Designing an antibody Fv against YcfA

The target was the predicted RNA-binding protein YcfA, of the HicA-like mRNA interferase family.

Target sequence: MCIIDMKAREVKKMLEDAGFRLARIHGSHWIYEKKGFPPIPVPDHGGKDLKPGTLNRILKMAGLK

Starting Fv, numbered sequentially along each chain: VH: EVQLVQSGAEVKKPGASVKVSCKASGYTFLDFVVHWVRQAPGQGLEWIGGIYPEKDITIYRRKFQGRVTMTADTSTSTVYMELSSLRSEDTAVYYCAREDSGAFDYWGQGTLVTVSS VL: DVQVTQSPSSLSASVGDRVTITCRSSQSLEDIYGDEALSWYLHKPGKAPQLLIYEVSDRASGVPDRFSGSGSGTDFTLTISSLQPEDFATYYCMQSTYDPPTFGQGTKVEIK

Here is the predicted structure of the unmutated complex.
């Protein structure tokens, strides 16, 4: 799977599979948390792909790259 | 053909509660936050709060904390907003709206709530 | 709370005029990813608000291309390139980068 073509829903599922949980919603962001990691804001883009830079940063914060 | 259909107008006395419904159709109900926004006569739009139905996560504007409760019924794809201890200042048209990409892309038709003695 | 202030509060214009409405926030609306959640709505009495523009400059589905949005940081603009009779309405900006989402006070556009 090319990581630059992921929708927000798919990123949320990837984070959940990695042990993160949706803790709260702040503004237009869904905040995912896991012990030992900083909170990760995920933008709400409905069915649209996340920007590649945004996706890359989320994966890095989650320890997935 | 996303639709949000709200319950009908309400007339209440001060101190009572009102519960407004918003039935969603045409999209995956659990995937989107639904917000409530009101407009009092002669005033602008005021955000009240929102609910993410899948996780039962709510957030309320501070001024309504303690007086508002938002709930969702996944079996009927319906959200509810209940506002208690009503005052005359709560007279307004109440809208539900779906959030997508940080904006409210579909709105219900509005529900007039009138609070008078 | 992040405040957003619209200018002007009202205006009168003729059909065909170019209309510009500004929205200024009390702090930058740029999130940690460099995106801004600033949207514009059209509201007519007795009707639900209608989304025009999201994420500063993206038109919502079905919105005519005479509507455009621009700006960044704290200063944002809605432009109507050629005002039509159906554009008589009150316009609102809204920021949702930060909790709580907040609306501007509105701009009433009246047709001469």
């Amino acid at each position: 799977m090319c990581i630059i073509d992921m929708k927000a829903r798919e990123v949320k599922k990837m984070l959940e599979d990695a042990g993160f949980r949706l803790a709260r919603i702040h503004g237009s962001h869904w905040i995912y948390e896991k012990k030992g990691f900083p909170p990760i804001p995920v933008p709400d883009h409905g069915g649209k792909d996340l920007k590649p830079g945004t996706l890359n940063r989320i994966l890095k914060m989650a320890g997935l790259k | 053909e996303v639709q949000l259909v709200q319950s009908g107008a309400e007339v209440k006395k001060p101190g009572a509660s009102v519960k407004v419904s918003c039935k969603a159709s045409g999209y995956t109900f659990l995937d989107f936050v639904v917000h409530w926004v009101r407009q009092a006569p002669g005033q602008g739009l005021e955000w009240i709060g929102g609910i993410y139905p899948e996780k039962d996560i709510t957030i309320y504007r501070r001024k309504f904390q303690g007086r508002v409760t938002m709930t969702a019924d996944t079996s009927t794809s319906t959200v509810y907003m209940e506002l208690s201890s009503l005052r005359s200042e709560d007279t307004a048209v109440y809208y539900c709206a779906r959030e997508d990409s940080g904006a409210f892309d579909y709105w219900g038709q509005g529900t007039l709530v009138t609070v008078s003695s | 709370d992040v405040q957003v202030t619209q200018s002007p509060s009202s205006l009168s214009a003729s059909v065909g005029d170019r209309v510009t409405i500004t929205c200024r926030s009390s702090q930058s609306l740029e999130d940690i990813y460099g995106d801004e959640a600033l949207s514009w709505y059209l509201h007519k009495p007795g009707k639900a608000p209608q989304l025009l523009i999201y994420e500063v400059s993206d038109r919502a589905s079905g919105v005519p291309d005479r509507f455009s949005g621009s700006g960044s940081g704290t200063d944002f603009t809605l432009t109507i390139s050629s005002l039509q009779p159906e554009d008589f309405a009150t316009y609102y900006c809204m920021q949702s980068t930060y909790d709580p989402p907040t609306f501007g006070q509105g701009t009433k556009v009246e047709i001469k």

All structures and outcomes here are predictions from a structural model, and none was verified by measurement.

The first trial made light p.Tyr33Phe. This CDR-L1 tyrosine lay against target Pro41, Pro43, Thr54, Arg57, Ile58 and Met61, and hydrogen-bonded to the Pro41 backbone. Computed binding went down sharply, and the complex could no longer be placed reliably. Phenylalanine lacks only the hydroxyl, so that backbone bond probably anchored the ring.

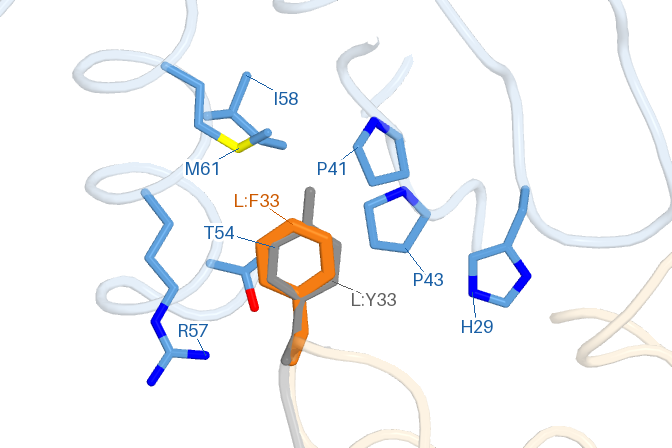
Light p.Tyr33Phe near target Pro41, Pro43 and Arg57, with the old side chain gray, the new one orange and target residues blue. Each close-up shows one of several predicted models, with close polar atoms joined by dashes; some don't hold up in repeat predictions, and the text doesn't count them.

Next door, light p.Ile32Asp replaced a residue that touched target Pro41 and bonded through its backbone to target Arg57. The change was predicted to be very damaging. No dependable pose emerged, perhaps because a carboxylate is costly to desolvate against a proline ring, even with an arginine nearby.

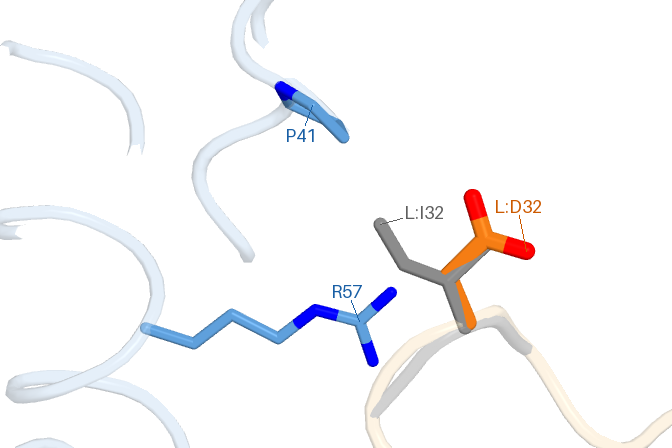
Light p.Ile32Asp, overlaid on the earlier pose, with target Pro41 and Arg57.

The third trial combined heavy p.Ile57Leu/p.Gly102Ser with light p.Asp99Glu. Heavy Ile57 had rested on target Leu22 and Ile25, heavy Gly102 had grazed target Ser28 and Asp44, and light Asp99 had touched target His26 while bonding to the Gly27 backbone. The variant scored above the start and became the incumbent. Heavy Leu57 additionally reached target Arg24, and light Glu99 hydrogen-bonded to target His26. Heavy Ile59 met target Ile25, while heavy Ser101 traded a backbone bond to target Asp44 for contact with His45. A closer fit along target residues 24 to 26 may explain the gain, but no single change can be credited.

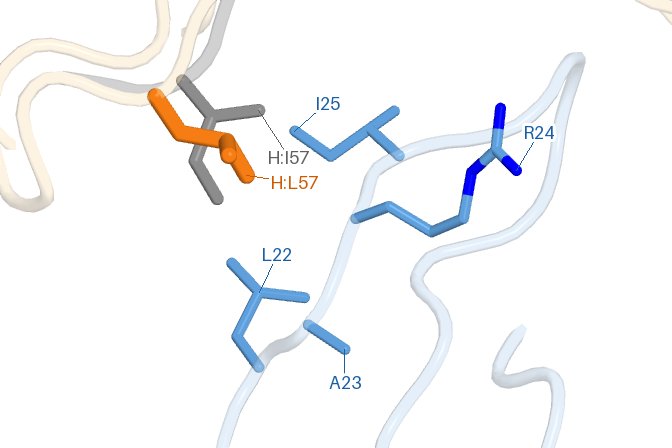
Heavy p.Ile57Leu beside target Leu22, Arg24 and Ile25.

Heavy p.Asp100Ser then came with light p.Asp35Asn/p.Ser96Gln. Heavy Asp100 had sat near the like charge of target Asp44. Light Asp35 had bonded to target His45 and formed a salt bridge with Lys51, and light Ser96 had shared a backbone hydrogen bond with target Ser28. The set was computed to be unfavorable and was dropped. Light Gln96 added contact with target Gly27 and Ser28, but light Asn35 held target Lys51 without a charge pair, and heavy Leu57 left target Arg24 and Ile25. Those losses may have outweighed any relief of repulsion.

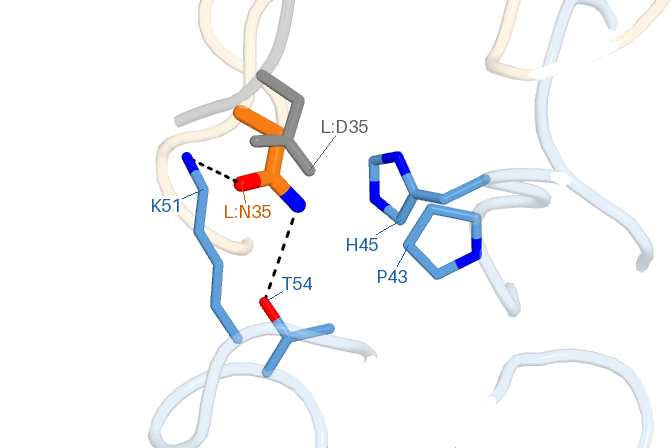
Light p.Asp35Asn with target His45, Lys51 and Thr54.

In CDR-L2, light p.Glu55Tyr removed a glutamate that bonded to target His45 and paired with Lys48. Computed binding went up, and the change was kept. The tyrosine lay against target His45 and hydrogen-bonded to the Asp44 backbone. That apparently repaid the lost salt bridge, perhaps helped by having less negative charge near target Asp44.

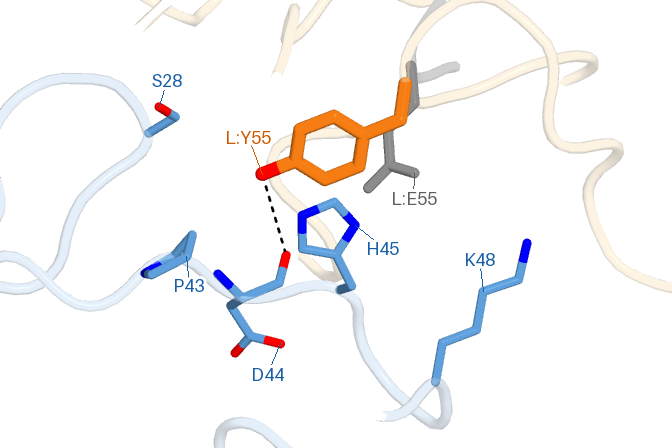
Light p.Glu55Tyr among target Asp44, His45 and Lys48.

Light p.Ala37Tyr enlarged a residue that only brushed target Ser28. It scored below the incumbent. The new ring reached target Ser28 and bonded to His45, but heavy Ser101, heavy Ser102 and light Asp35 lost packing in that same area. It seems to have crowded a spot its neighbors already served.

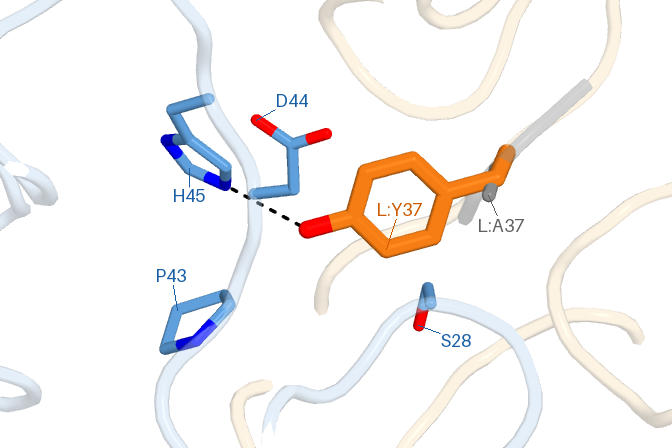
Light p.Ala37Tyr with target Ser28 and His45.

In CDR-H2, heavy p.Tyr52Lys replaced the ring covering target Leu22, Ile25 and Trp30. This was expected to hurt badly, and the model settled on no trustworthy arrangement. A flexible, charged side chain is presumably a poor cover for so hydrophobic a patch.

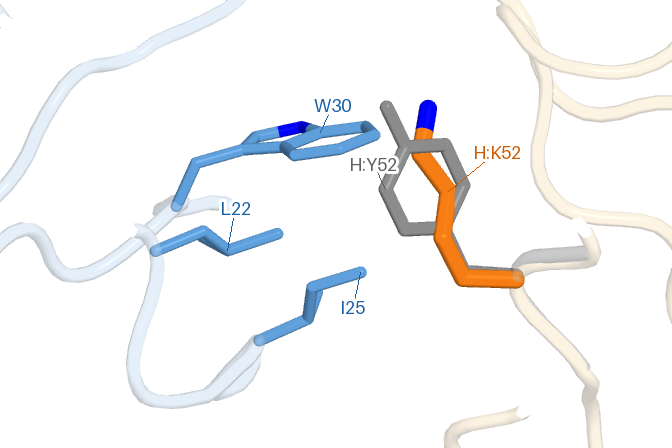
Heavy p.Tyr52Lys, overlaid on the earlier pose, with target Leu22, Ile25 and Trp30.

Light p.Asp35Asn was next tried alone, neutralizing the partner of target His45 and Lys51. It scored far below the incumbent and gave no reliable complex. Asparagine is nearly the same shape, which points to the charge as important. The same change had cost less in the earlier combination, so its effect probably depended on the surrounding residues.

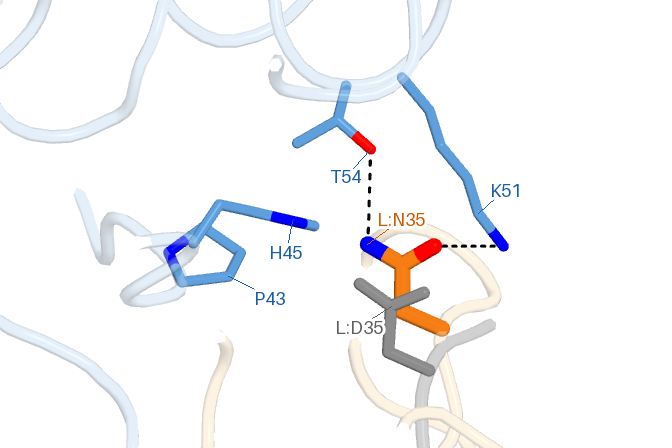
Light p.Asp35Asn beside target Pro43, His45 and Lys51.

Light p.Asp35Arg reversed the charge facing target His45 and Lys51. Computed binding fell steeply, leaving the pose uncertain. A long cation would plausibly repel the lysine that the aspartate had attracted.

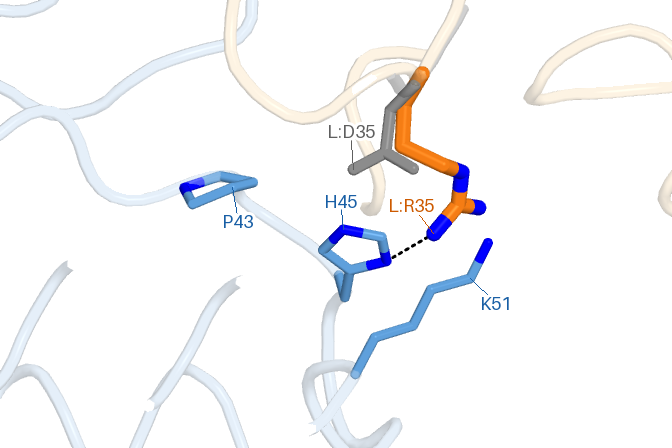
Light p.Asp35Arg with target Pro43, His45 and Lys51.

Light p.Tyr33Trp enlarged the ring that, in the incumbent, sat among target His29, Pro41, Pro43, Thr54 and Arg57. The prediction was strongly unfavorable. Yet tryptophan kept those contacts, bonded to the target Pro41 backbone and also reached Ile58. Elsewhere, heavy Ser101 lost its bond to target Gly46, and heavy Glu99 came close to the like-charged target Asp44. The local contacts do not explain so large a drop, though the bigger ring may have shifted the wider interface.

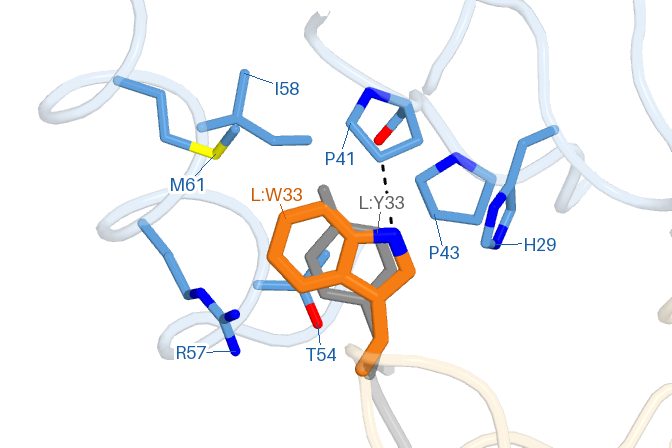
Light p.Tyr33Trp among target His29, Pro41, Arg57 and Ile58.

Light p.Asp35Tyr put an aromatic ring in place of the carboxylate that engaged target His45 and Lys51. It was predicted to be severely damaging, with no credible placement of the Fv. Like asparagine and arginine, tyrosine cannot form the salt bridge, which is the simplest reading of all three results.

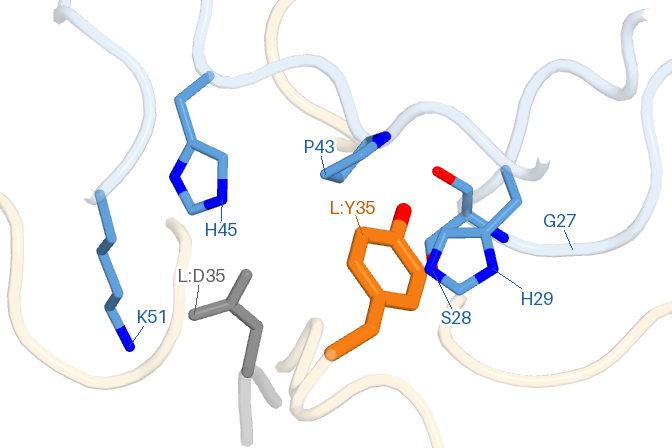
Light p.Asp35Tyr, overlaid on the earlier pose, with target His29, His45 and Lys51.

With light p.Tyr33Leu, an aliphatic side chain replaced the ring lying on target Pro41, Pro43 and their neighbors. Computed binding dropped a long way, and the geometry was unresolved. Leucine offers neither a flat face nor a side-chain hydrogen bond donor. Taken with phenylalanine and tryptophan, it suggested that the site needs both tyrosine's size and its hydroxyl.

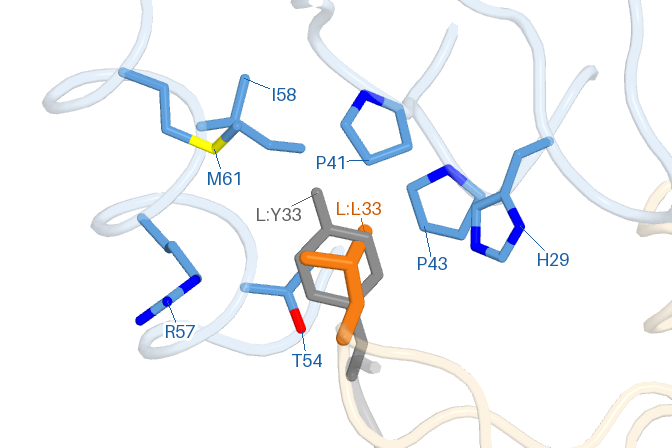
Light p.Tyr33Leu among target Pro41, Pro43, Thr54 and Arg57.

In CDR-L3, light p.Ser96Lys altered a residue that held target Ser28 backbone to backbone. This was predicted to be highly advantageous, and the variant became the incumbent. Lysine kept that bond and added one to the target Gly27 backbone, while light Thr97 lost its backbone bond to target Ser28. The long side chain probably brought its amine to a carbonyl that serine could not reach.

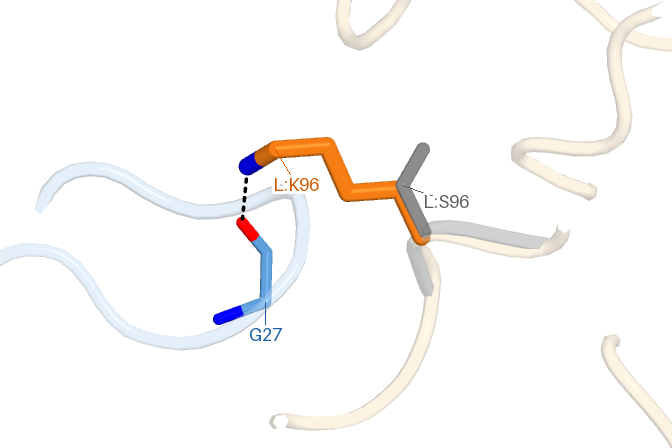
Light p.Ser96Lys beside target Gly27.

Light p.Tyr55Glu/p.Lys96Ser/p.Glu99Asp restored the starting light chain. The tyrosine had engaged target Asp44 and His45, the lysine Gly27 and Ser28, and the glutamate His26 and Gly27. The variant scored far below the incumbent. The salt bridge to target Lys48 returned and light Asp99 made the same contacts as the glutamate, but the tyrosine's and lysine's side-chain bonds to the target backbone were gone. Their loss is a likely cause, given the earlier single changes, although this trial could not apportion the effect.

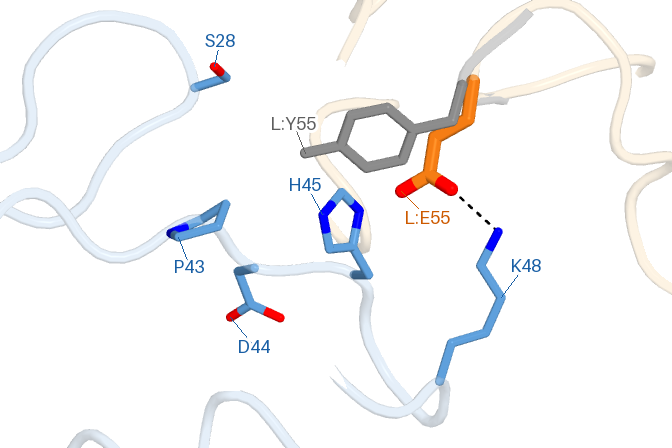
Light p.Tyr55Glu with target Asp44, His45 and Lys48.

Heavy p.Tyr52Phe took the hydroxyl off the ring over target Leu22, Ile25 and Trp30. It was predicted to be tolerated, scoring about level with the incumbent, which stayed in place. Phenylalanine covered the same residues, and a salt bridge from heavy Asp31 to target Arg9 disappeared without evident cost. Here, unlike at light 33, the ring alone appeared sufficient.

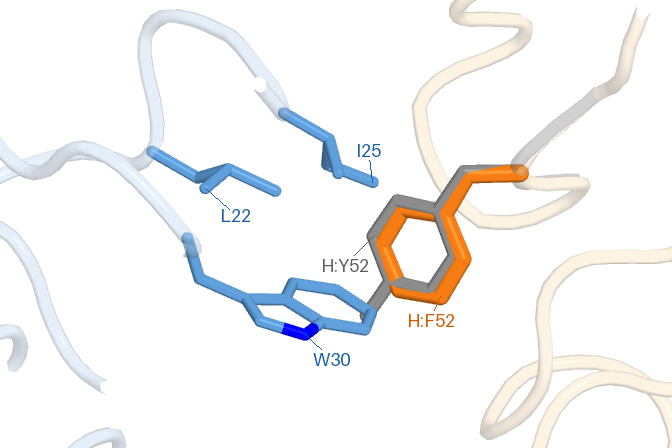
Heavy p.Tyr52Phe against target Leu22, Ile25 and Trp30.

Light p.Asp58Arg reversed the charge of a CDR-L2 residue paired with target Lys48. The change was expected to hurt and was not kept. Arginine bonded to target His45 and lay along Lys48, but the ion pair was lost, as was that between heavy Asp31 and target Arg9. The added contact probably could not offset putting a positive charge beside the lysine.

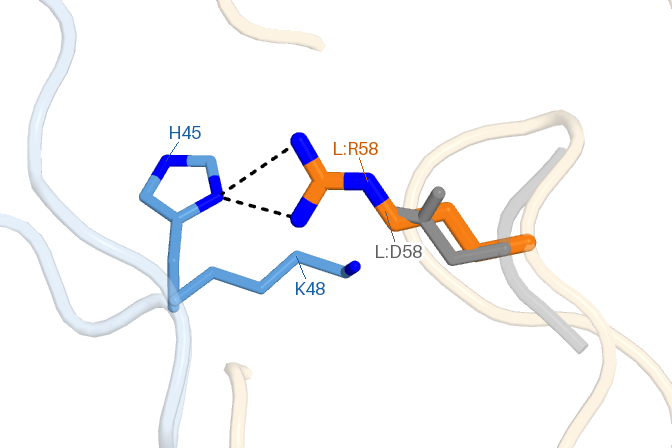
Light p.Asp58Arg with target His45 and Lys48.

Another trial joined heavy p.Leu57Asp/p.Ser101Gly with light p.Thr97Pro. Heavy Leu57 had leaned on target Arg24 and Ile25, heavy Ser101 had bonded to the backbone of target His45 and Gly46, and light Thr97 had skimmed target Gly27 and Ser28. Computed binding went down. Heavy Asp57 found no lasting partner, while heavy Gly101 and light Pro97 made only glancing contact. Light Tyr55 and light Lys96 also lost their bonds to target Asp44 and Ser28, respectively. Lost packing, lost hydrogen bonds and altered loop shape could each have contributed.

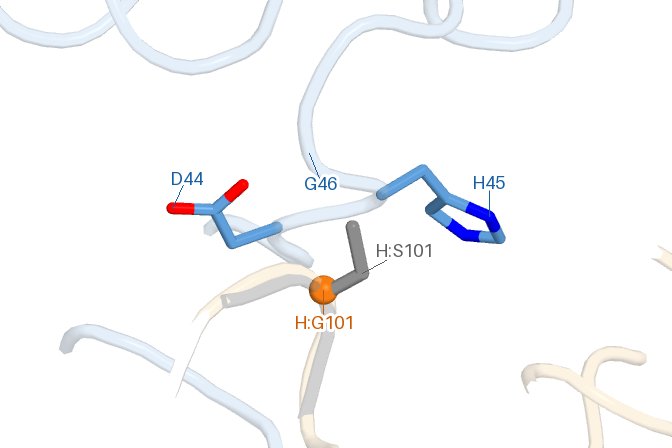
Heavy p.Ser101Gly beside target Asp44, His45 and Gly46.

Light p.Tyr55His shortened the aromatic residue that touched target His45 and bonded to the Asp44 backbone. It was computed to be unfavorable, so tyrosine stayed. Histidine still met target His45 but made no bond to Asp44, probably for lack of reach. Glutamate had lacked that bond too.

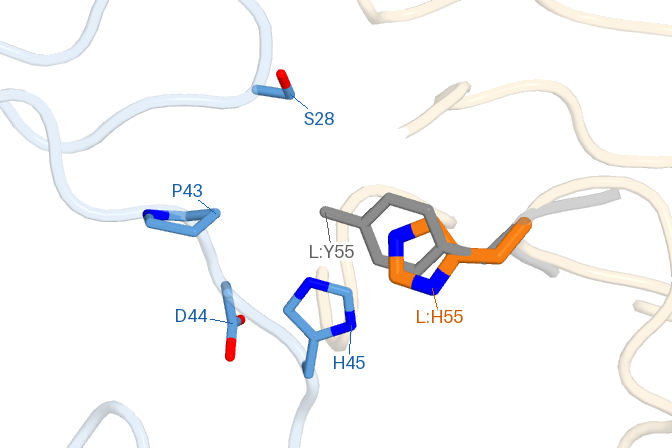
Light p.Tyr55His with target Pro43, Asp44 and His45.

The best design overall was the incumbent established by light p.Ser96Lys. It carried heavy p.Ile57Leu/p.Gly102Ser and light p.Glu55Tyr/p.Ser96Lys/p.Asp99Glu. Its interface was modelled with confidence, and its predicted binding was far above that of the start.

Final design: VH: EVQLVQSGAEVKKPGASVKVSCKASGYTFLDFVVHWVRQAPGQGLEWIGGIYPEKDLTIYRRKFQGRVTMTADTSTSTVYMELSSLRSEDTAVYYCAREDSSAFDYWGQGTLVTVSS VL: DVQVTQSPSSLSASVGDRVTITCRSSQSLEDIYGDEALSWYLHKPGKAPQLLIYYVSDRASGVPDRFSGSGSGTDFTLTISSLQPEDFATYYCMQKTYEPPTFGQGTKVEIK

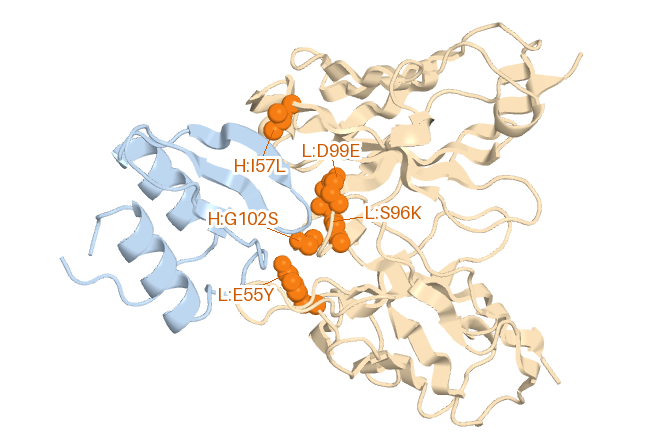
The whole final complex, with the target pale blue, the binder pale orange and side chains that differ from the start as orange spheres.

Against this target, the predictions favor a binder anchored by CDR-L1: tyrosine at light 33 to lie on target Pro41 and Pro43 and bond to the backbone, isoleucine rather than an acid at light 32, and aspartate at light 35 facing target His45 and Lys51. They also favor an acid at light 58 for target Lys48, and an aromatic ring at heavy 52, either tyrosine or phenylalanine, over target Leu22, Ile25 and Trp30. The clearest computed gains came from side chains long enough to donate hydrogen bonds to the target backbone, light Tyr55 to Asp44 and light Lys96 to Gly27. Leucine at heavy 57, serines at heavy 101 and 102, and glutamate at light 99 have support only from combined changes.

The predictions argue against charges on the hydrophobic patches, positive residues opposite the target's Lys48 and Lys51, a bulky ring at light 37, and even conservative replacements of light Tyr33 or light Asp35. Extra contacts tended not to pay when they came at the expense of a neighbor's.